# Shaping a minibinder for the LprI N-terminal domain-containing protein

A surface that mixes exposed aromatic rings with closely spaced opposite charges poses an awkward chemical problem. A binder must cover the nonpolar patches while giving the polar groups partners as good as the water they lose. The target here, the lysozyme inhibitor LprI N-terminal domain-containing protein from Chromobacteriaceae, offered such a surface across its helices, strands and loops.

Target sequence: MKTIQQILYGVALLFPLLAGAASFDCAKARKPVEKTICADPVLSRLDEELAAAYRLALEKSASRAAVKEWQRYWLAWGRGGSGDAASLRQAYRVQLQELEQHARASLAGDAYTGVYRRYRNGRLDADGAEIVVIVLSGQRVRITGNANWVGNAATGNVNTAMVDGTAVLAGKLVHYVDPAAECGFTLRFGAGGLEVGDEHAECGGMNVTFKGRYRKAPDAR

The starting design was a 63-residue minibinder with three helices: MARNMTLEQEYYLLAHYIVKQLGIGDLDPKIEAVAKAVKFSPEEAEKFREAVYERAAEELADR

The predicted pose of the binder on its target:
């Protein structure tokens, strides 16, 4: 009965093509970026590939929390910061490559991949700052993070800042520099955490700083 | 905000602050306080609220 086997082979052969839907439902796409992705076959395929690479990175990573937070930052700034199809394709290719690099990175002795949150006086810092470190290939890392300054009600301001870039991990040091070369700081890794110092220029704007002592968030989920 | 951010990027950072720093309990008062502090318009505050609830749902799913 070739018809039944041909149908099963046809379904099996079509499954990779039918799994070609983007990581979100294109029939429900509302945001301009989502509509752009759905209308561009190259972007739709890159979105599927990136979703698969993200799932593999989650599986292989020393820190699922770091991979999740990294992807959230990328959605907001990588995908969300792109203004047209060409810039979106570039953002997708970069993120795809780095997700694949992280998934291949050795997990033995990876003490660095993690989510690091700033503490002051034994408690989470009231303004809050977070740095995500992702080990890539070789001695490269992705550094992404945010910091806040929360004025009291009398000032009426909440200031936020973000950093994002790759850097070299040399021993226990990372020298982060903003690609526009307007700010930088040093990460120094230690037992269960890191310290940010030597902050140059305004990584965060008025009253916002990344400086301080950070503890690595638990990976036990 | 005096940074070169879109509103969506600012909503993300502030939602992240609320969820990770303040916690997911009693979200509406926290959303209102932050939106007032940054002086969001009523339309902006509603979009911010949506971003906070989306981020909170992700946080609960991770637990």
């Amino acid at each position: 009965m070739k018809t039944i086997q041909q149908i099963l082979y046809g379904v099996a052969l079509l499954f990779p093509l039918l799994a070609g839907a983007a990581s979100f439902d294109c029939a429900k796409a509302r945001k301009p970026v989502e509509k752009t992705i759905c209308a561009d076959p190259v972007l739709s395929r890159l979105d599927e590939e990136l979703a698969a690479a993200y799932r593999l990175a989650l599986e292989k990573s020393a820190s699922r929390a770091a991979v999740k937070e990294w992807q959230r930052y990328w959605l907001a700034w990588g995908r969300g910061g792109s203004g047209d199809a060409a810039s979106l394709r570039q953002a997708y290719r970069v993120q795809l490559q780095e997700l694949e690099q992280h998934a291949r990175a050795s997990l033995a002795g990876d003490a660095y991949t993690g989510v690091y949150r700033r503490y002051r006086n034994g408690r989470l810092d009231a303004d809050g700052a977070e740095i995500v470190v992702i080990v890539l290939s070789g001695q490269r890392v992705r550094i992404t993070g945010n910091a806040n300054w929360v004025g009291n009600a009398a000032t009426g301001n909440v200031n936020t800042a973000m950093v994002d870039g790759t850097a070299v991990l040399a021993g226990k040091l990372v020298h982060y520099v903003d690609p526009a070369a307007e700010c930088g700081f040093t990460l120094r890794f230690g037992a269960g955490g890191l310290e940010v110092g030597d902050e140059h220029a305004e990584c965060g704007g008025m009253n916002v700083t990344f400086k301080g002592r950070y503890r690595k968030a638990p990976d036990a989920r | 905000m005096a940074r070169n951010m879109t509103l969506e990027q600012e909503y993300y950072l502030l939602a992240h602050y609320i969820v990770k720093q303040l916690g997911i309990g009693d979200l509406d008062p926290k959303i209102e306080a932050v939106a007032k502090a940054v002086k969001f318009s009523p339309e902006e505050a509603e979009k911010f609220r949506e971003a906070v609830y989306e981020r909170a749902a992700e946080e609960l799913a991770d637990r």

Every structure and outcome below was computed, and none was measured. Each trial applied one or more swaps to the baseline, the best design up to that point. Swaps always refer to the binder.

## Trial 1: H16E

His16, in the binder's first helix, hydrogen-bonded to the target's Glu130. Replacing it with glutamate was predicted to weaken binding. The new carboxylate sat near both Glu69 and Glu130 of the target, and repulsion probably outweighed the salt bridges that binder Lys20 gained with those same residues.

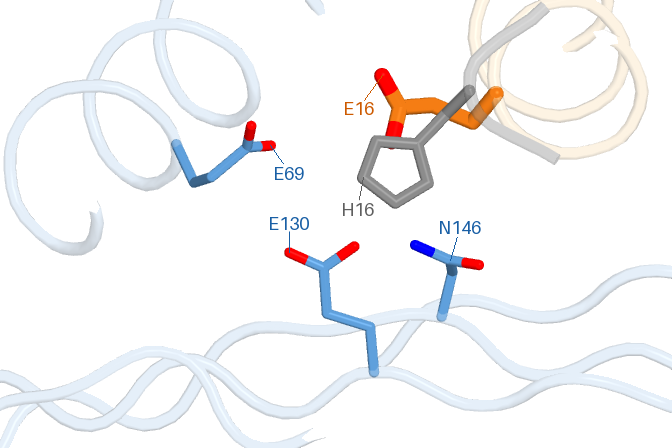
H16E beside target Glu69, Glu130 and Asn146, with the old side chain gray, the new one orange and target residues blue. In every panel, a dashed line is a polar contact in that particular model; a bond that most other predictions lack is treated as absent in the text.

## Trial 2: Y17A

Next along the helix, Tyr17 lay against the target's strand residues Asn148 and Val150. With alanine there, predicted binding was much weaker, and the complex could not be modelled reliably. A methyl group presumably left bare a surface that the ring had covered.

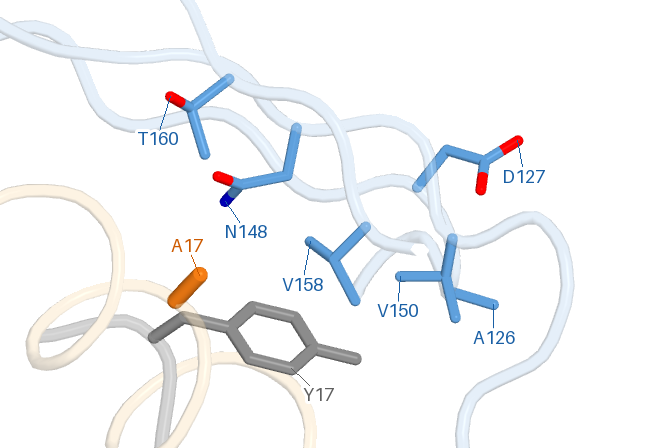
Y17A near target Asn148, Val150 and Val158.

## Trial 3: L13S

Leu13 of the first helix nestled among target Trp77, Asn146, Thr160 and Met162. The serine variant was expected to be a weaker binder. Ser13 hydrogen-bonded to Asn146 and still reached Thr160, but lost Trp77 and Met162. New polar contacts, here and nearby, apparently could not repay the loss of nonpolar burial.

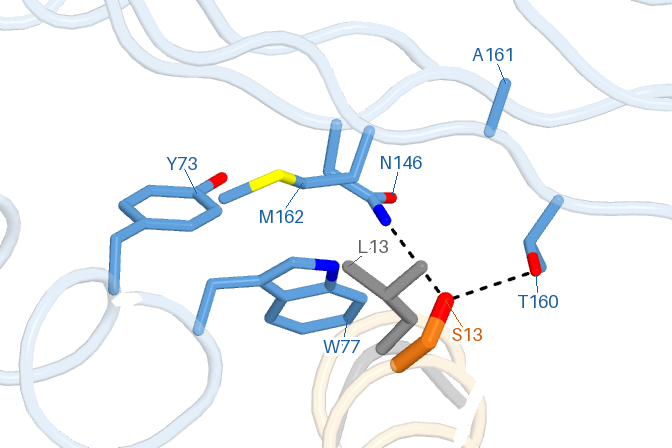
L13S among target Trp77, Asn146, Thr160 and Met162.

## Trial 4: E58Q

In the third helix, Glu58 formed a salt bridge with target Arg72. The swap to glutamine was computed to be favorable, and it entered the baseline. Gln58 hydrogen-bonded to Arg72 and rested against it. A neutral amide costs less to strip of water than a carboxylate, which may explain why the salt bridge was dispensable.

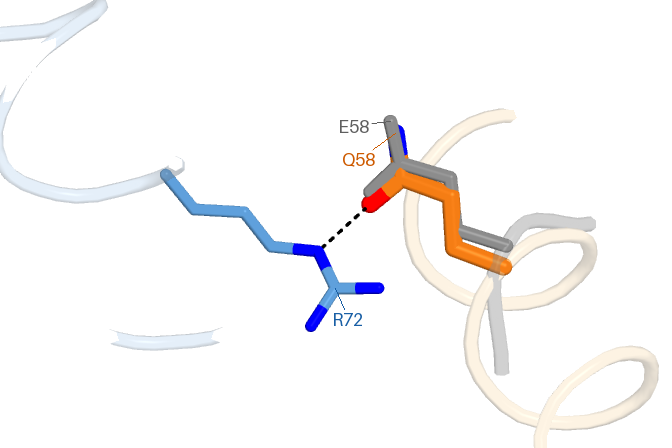
E58Q next to target Arg72.

## Trial 5: A37P

Ala37, in the second helix, sat against target Gly156. Proline was predicted to weaken binding sharply, and no dependable binding arrangement emerged. Lacking a backbone amide hydrogen, proline may have distorted the helix where it approached the target.

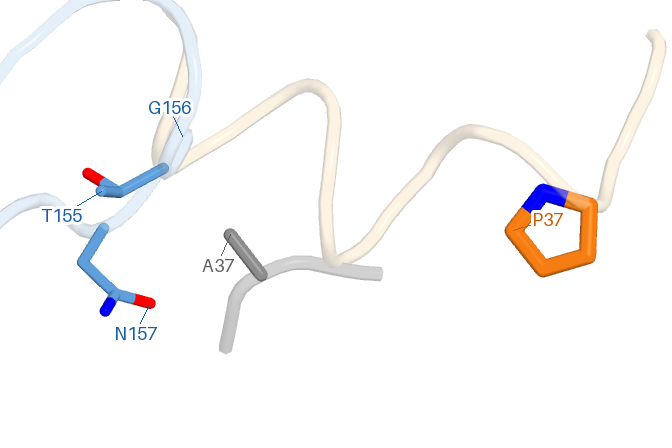
A37P laid onto the earlier design's pose, beside target Thr155, Gly156 and Asn157.

## Trial 6: R55S

Arg55 of the third helix made a salt bridge with target Glu69 and lay along Arg72 despite their shared charge. Predicted binding was far weaker with serine, and the binder's placement became uncertain. Serine likely offered neither the reach nor the charge to pair with Glu69.

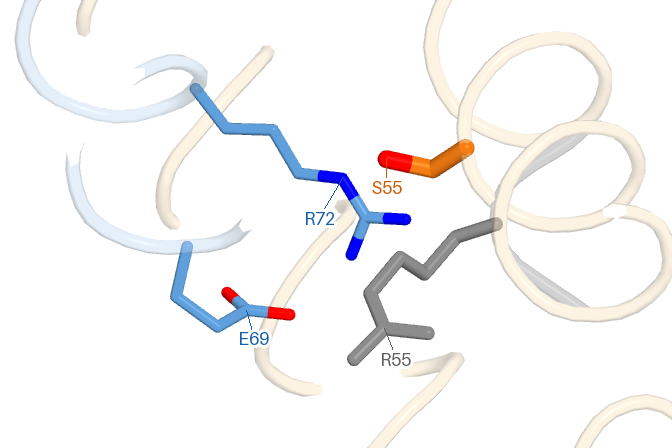
R55S facing target Glu69 and Arg72.

## Trial 7: Y12F

Tyr12, in the first helix, leaned on the target's helical residues Arg72, Tyr73, Ala76 and Trp77. Removing its hydroxyl was predicted to strengthen binding, so Phe12 was carried forward. The ring kept the same neighbors, and binder Leu13 gained contact with target Ala161. The contacts do not clearly explain the gain, though shedding a hydroxyl with no target partner may have helped.

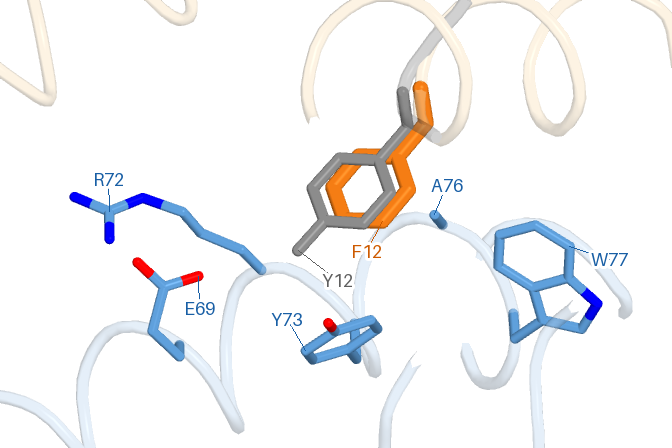
Y12F against target Arg72, Tyr73, Ala76 and Trp77.

## Trial 8: A33K

Ala33, in the second helix, only grazed target Ala154, Thr155 and Gly156. Lysine left predicted binding essentially unchanged and was not adopted. It skimmed the same residues, suggesting a tolerant edge position, although binder Val34 lost contact with Gly156.

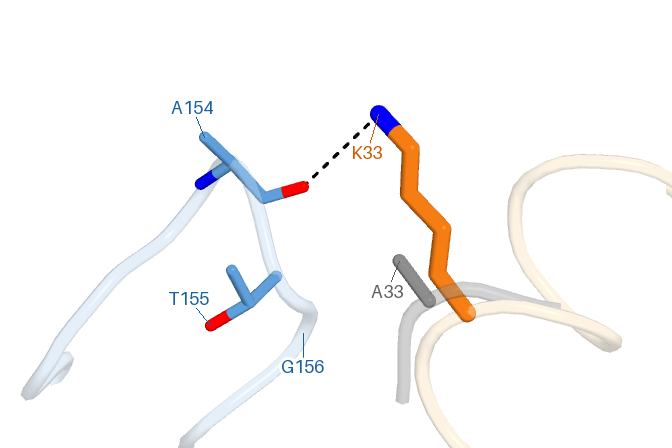
A33K near target Ala154, Thr155 and Gly156.

## Trial 9: Q21K

Gln21 of the first helix hydrogen-bonded to target Arg117 and the backbone of Asp125, and touched Gly128. The lysine variant was expected to be a much weaker binder. Lys21 bonded to the backbones of Asp125 and Ala126 but lost Arg117, as did the backbone of binder Lys20. Unlike glutamine, lysine cannot accept a hydrogen bond from arginine, and its charge may have been unwelcome there.

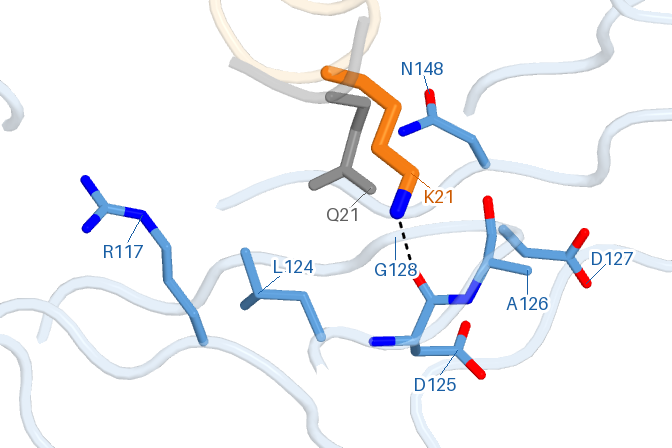
Q21K among target Arg117, Asp125, Ala126 and Gly128.

## Trial 10: E10Y

Glu10, in the first helix, had no persistent partner on the target. With tyrosine, predicted binding stayed about level, and the baseline stood. The ring reached target Thr160, but that contact alone seemed to add little.

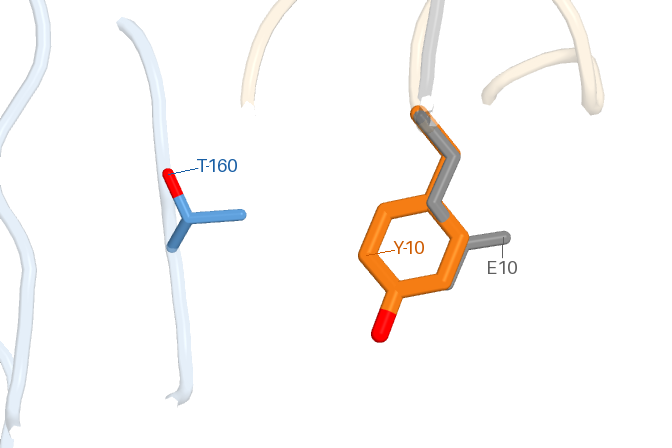
E10Y beside target Thr160.

## Trial 11: E10Y, K20R and A33K

This trial revisited the unpartnered Glu10 and peripheral Ala33, and also changed Lys20. That first-helix lysine lay against the like-charged target Arg117 and hydrogen-bonded to it through its own backbone. Together, the swaps were computed to be favorable, and all three joined the baseline.

Arg20 kept the backbone bond and added a salt bridge with target Glu130. Tyr10 met Thr160, while Lys33 remained marginal. Elsewhere, binder Arg3 paired with target Asp178, whereas Leu13 lost target Asn146 and Gln21 lost target Arg117. The Glu130 bridge was a plausible contributor, but K20R was never tried alone, so the credit belongs to the combination.

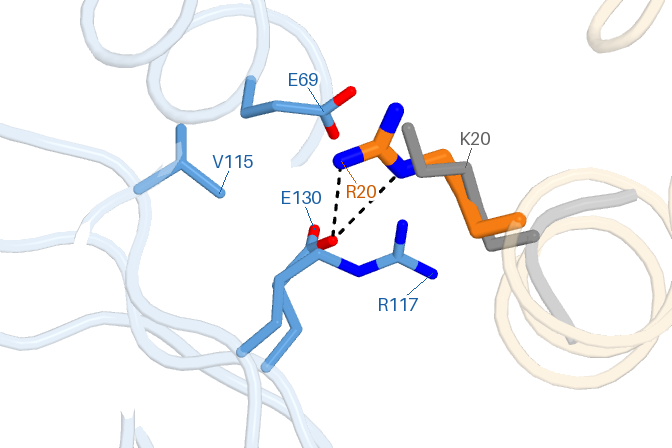
K20R near target Glu69, Arg117 and Glu130.

## Trial 12: Q9L, Y10L and F12M

In the first helix, Gln9 hydrogen-bonded to the backbone of target Ala76 and touched Trp77. Tyr10 covered Thr160, and Phe12 met Arg72, Tyr73 and Ala76. The three swaps were predicted to weaken binding greatly.

Leu9 contacted Trp77 and Met162 without the hydrogen bond, Leu10 scarcely reached Thr160, and Met12 kept the ring's neighbors. Binder Leu13 also lost Trp77, and Arg3 its salt bridge. Losing a polar anchor and two rigid rings may have loosened the helix's fit, but no single swap can be blamed.

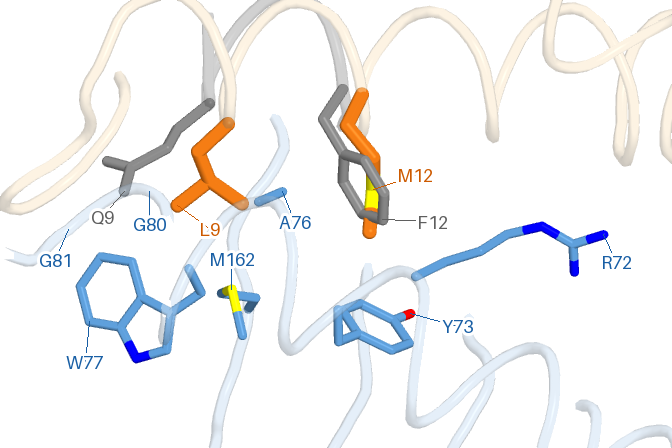
F12M and Q9L near target Arg72, Tyr73, Ala76, Trp77 and Met162.

## Trial 13: R55K

Arg55 still bridged to target Glu69 and lay along Arg72. Lysine was computed to be roughly neutral, so arginine stayed. Lys55 preserved the salt bridge but gave up the close fit against Arg72. Taken with the serine result, this suggested that a long, positive side chain mattered more than the guanidinium group itself.

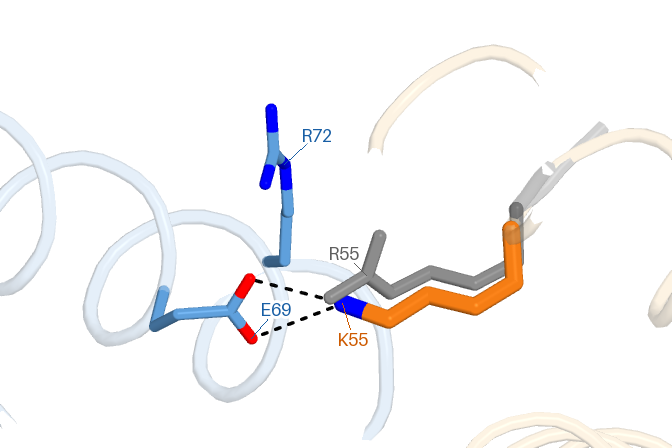
R55K facing target Glu69 and Arg72.

## Trial 14: Y17L, R20H and Q21L

Tyr17 now covered target Asn148, Val150 and Val158, Arg20 engaged Arg117 and Glu130, and Gln21 bonded to the Asp125 backbone. With all three replaced, predicted binding was far weaker. Leu17 retained only Asn148, His20 bonded to Arg117 but lost Glu130, and Leu21 touched Gly128 without a hydrogen bond. These losses echoed earlier results at positions 17 and 21, though their shares could not be separated.

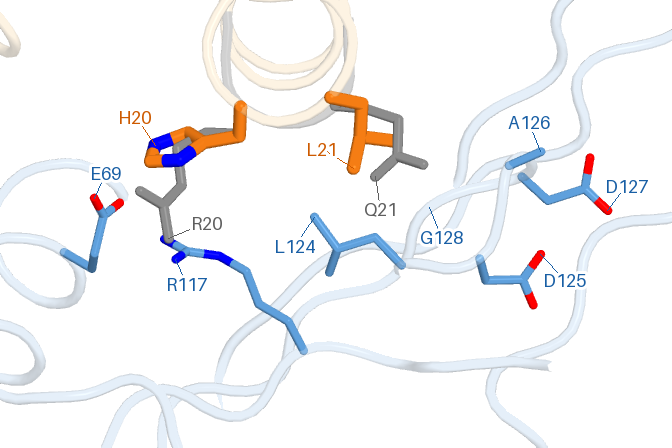
R20H and Q21L near target Arg117, Asp125 and Gly128.

## Trial 15: R3Q

Arg3, in the binder's N-terminal loop, touched target Met162 and formed a salt bridge with Asp178. Glutamine made no appreciable difference to predicted binding and was not kept. It contacted Ala161 and hydrogen-bonded to the Met162 backbone, so either these contacts compensated or the bridge had been worth little.

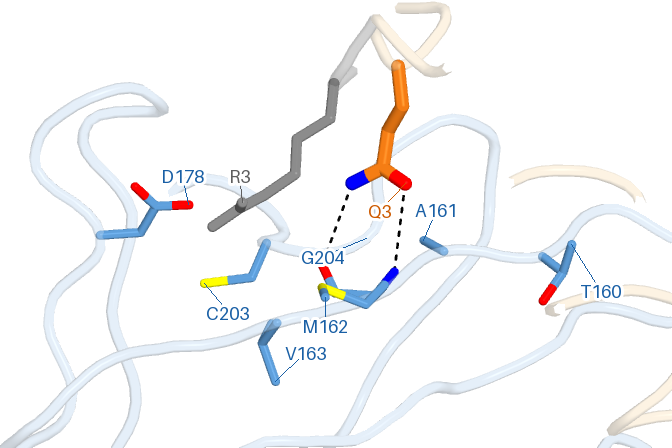
R3Q near target Ala161, Met162 and Asp178.

## Trial 16: Q9A, Q21M and R55K

Gln9 and Gln21 bonded to the target backbone at Ala76 and Asp125, respectively, while Arg55 paired with Glu69. The triple variant was expected to be a weaker binder.

Ala9 still touched Trp77, Met21 lay against Ala126 and Gly128, and Lys55 kept the salt bridge. The binder shifted, gaining some contacts but losing the hydrogen bonds from Arg20 to target Arg117 and from Gln58 to target Arg72. Since R55K alone had been neutral, losing the two glutamines was the likelier cause.

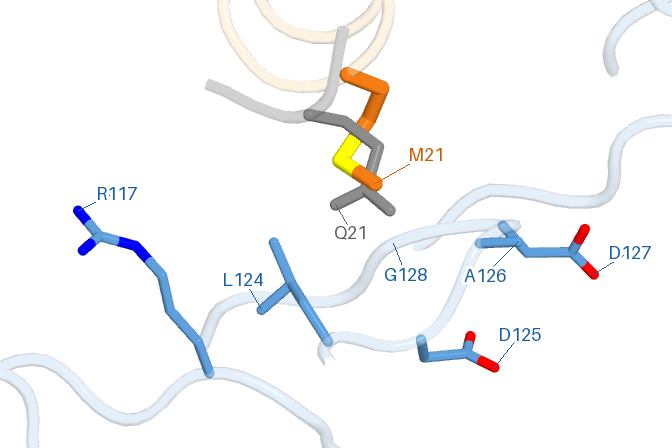
Q21M near target Asp125, Ala126 and Gly128.

## The final design

The best design came from trial 11 and carried E10Y, Y12F, K20R, A33K and E58Q. Its predicted binding was far stronger than that of the starting design, and its interface was modelled with confidence.

Final sequence: MARNMTLEQYYFLLAHYIVRQLGIGDLDPKIEKVAKAVKFSPEEAEKFREAVYERAAQELADR

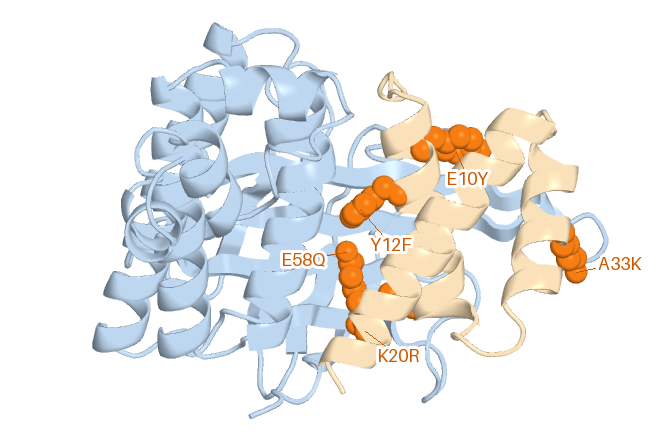
The final complex, with the target pale blue, the binder pale orange and side chains that differ from the start as orange spheres.

## What this target wants from a binder

The predictions favor a first helix that covers the nonpolar surface: phenylalanine at binder position 12 against the target's Arg72 to Trp77 stretch, leucine at 13 by Trp77 and Met162, and tyrosine at 17 over Asn148 and Val150. Around these, they favor histidine over glutamate at 16 and glutamine at 21. Glutamine at 9 and arginine at 20 also look useful, although both were changed only alongside other swaps.

On the third helix, the predictions favor arginine or lysine at 55 for target Glu69, and glutamine over glutamate at 58 for Arg72. Positions 3, 10 and 33 appear more forgiving. The changes to avoid, by these predictions, are small side chains at 13, 17 or 55, negative charge beside target Glu69 and Glu130, lysine at 21, and proline at 37.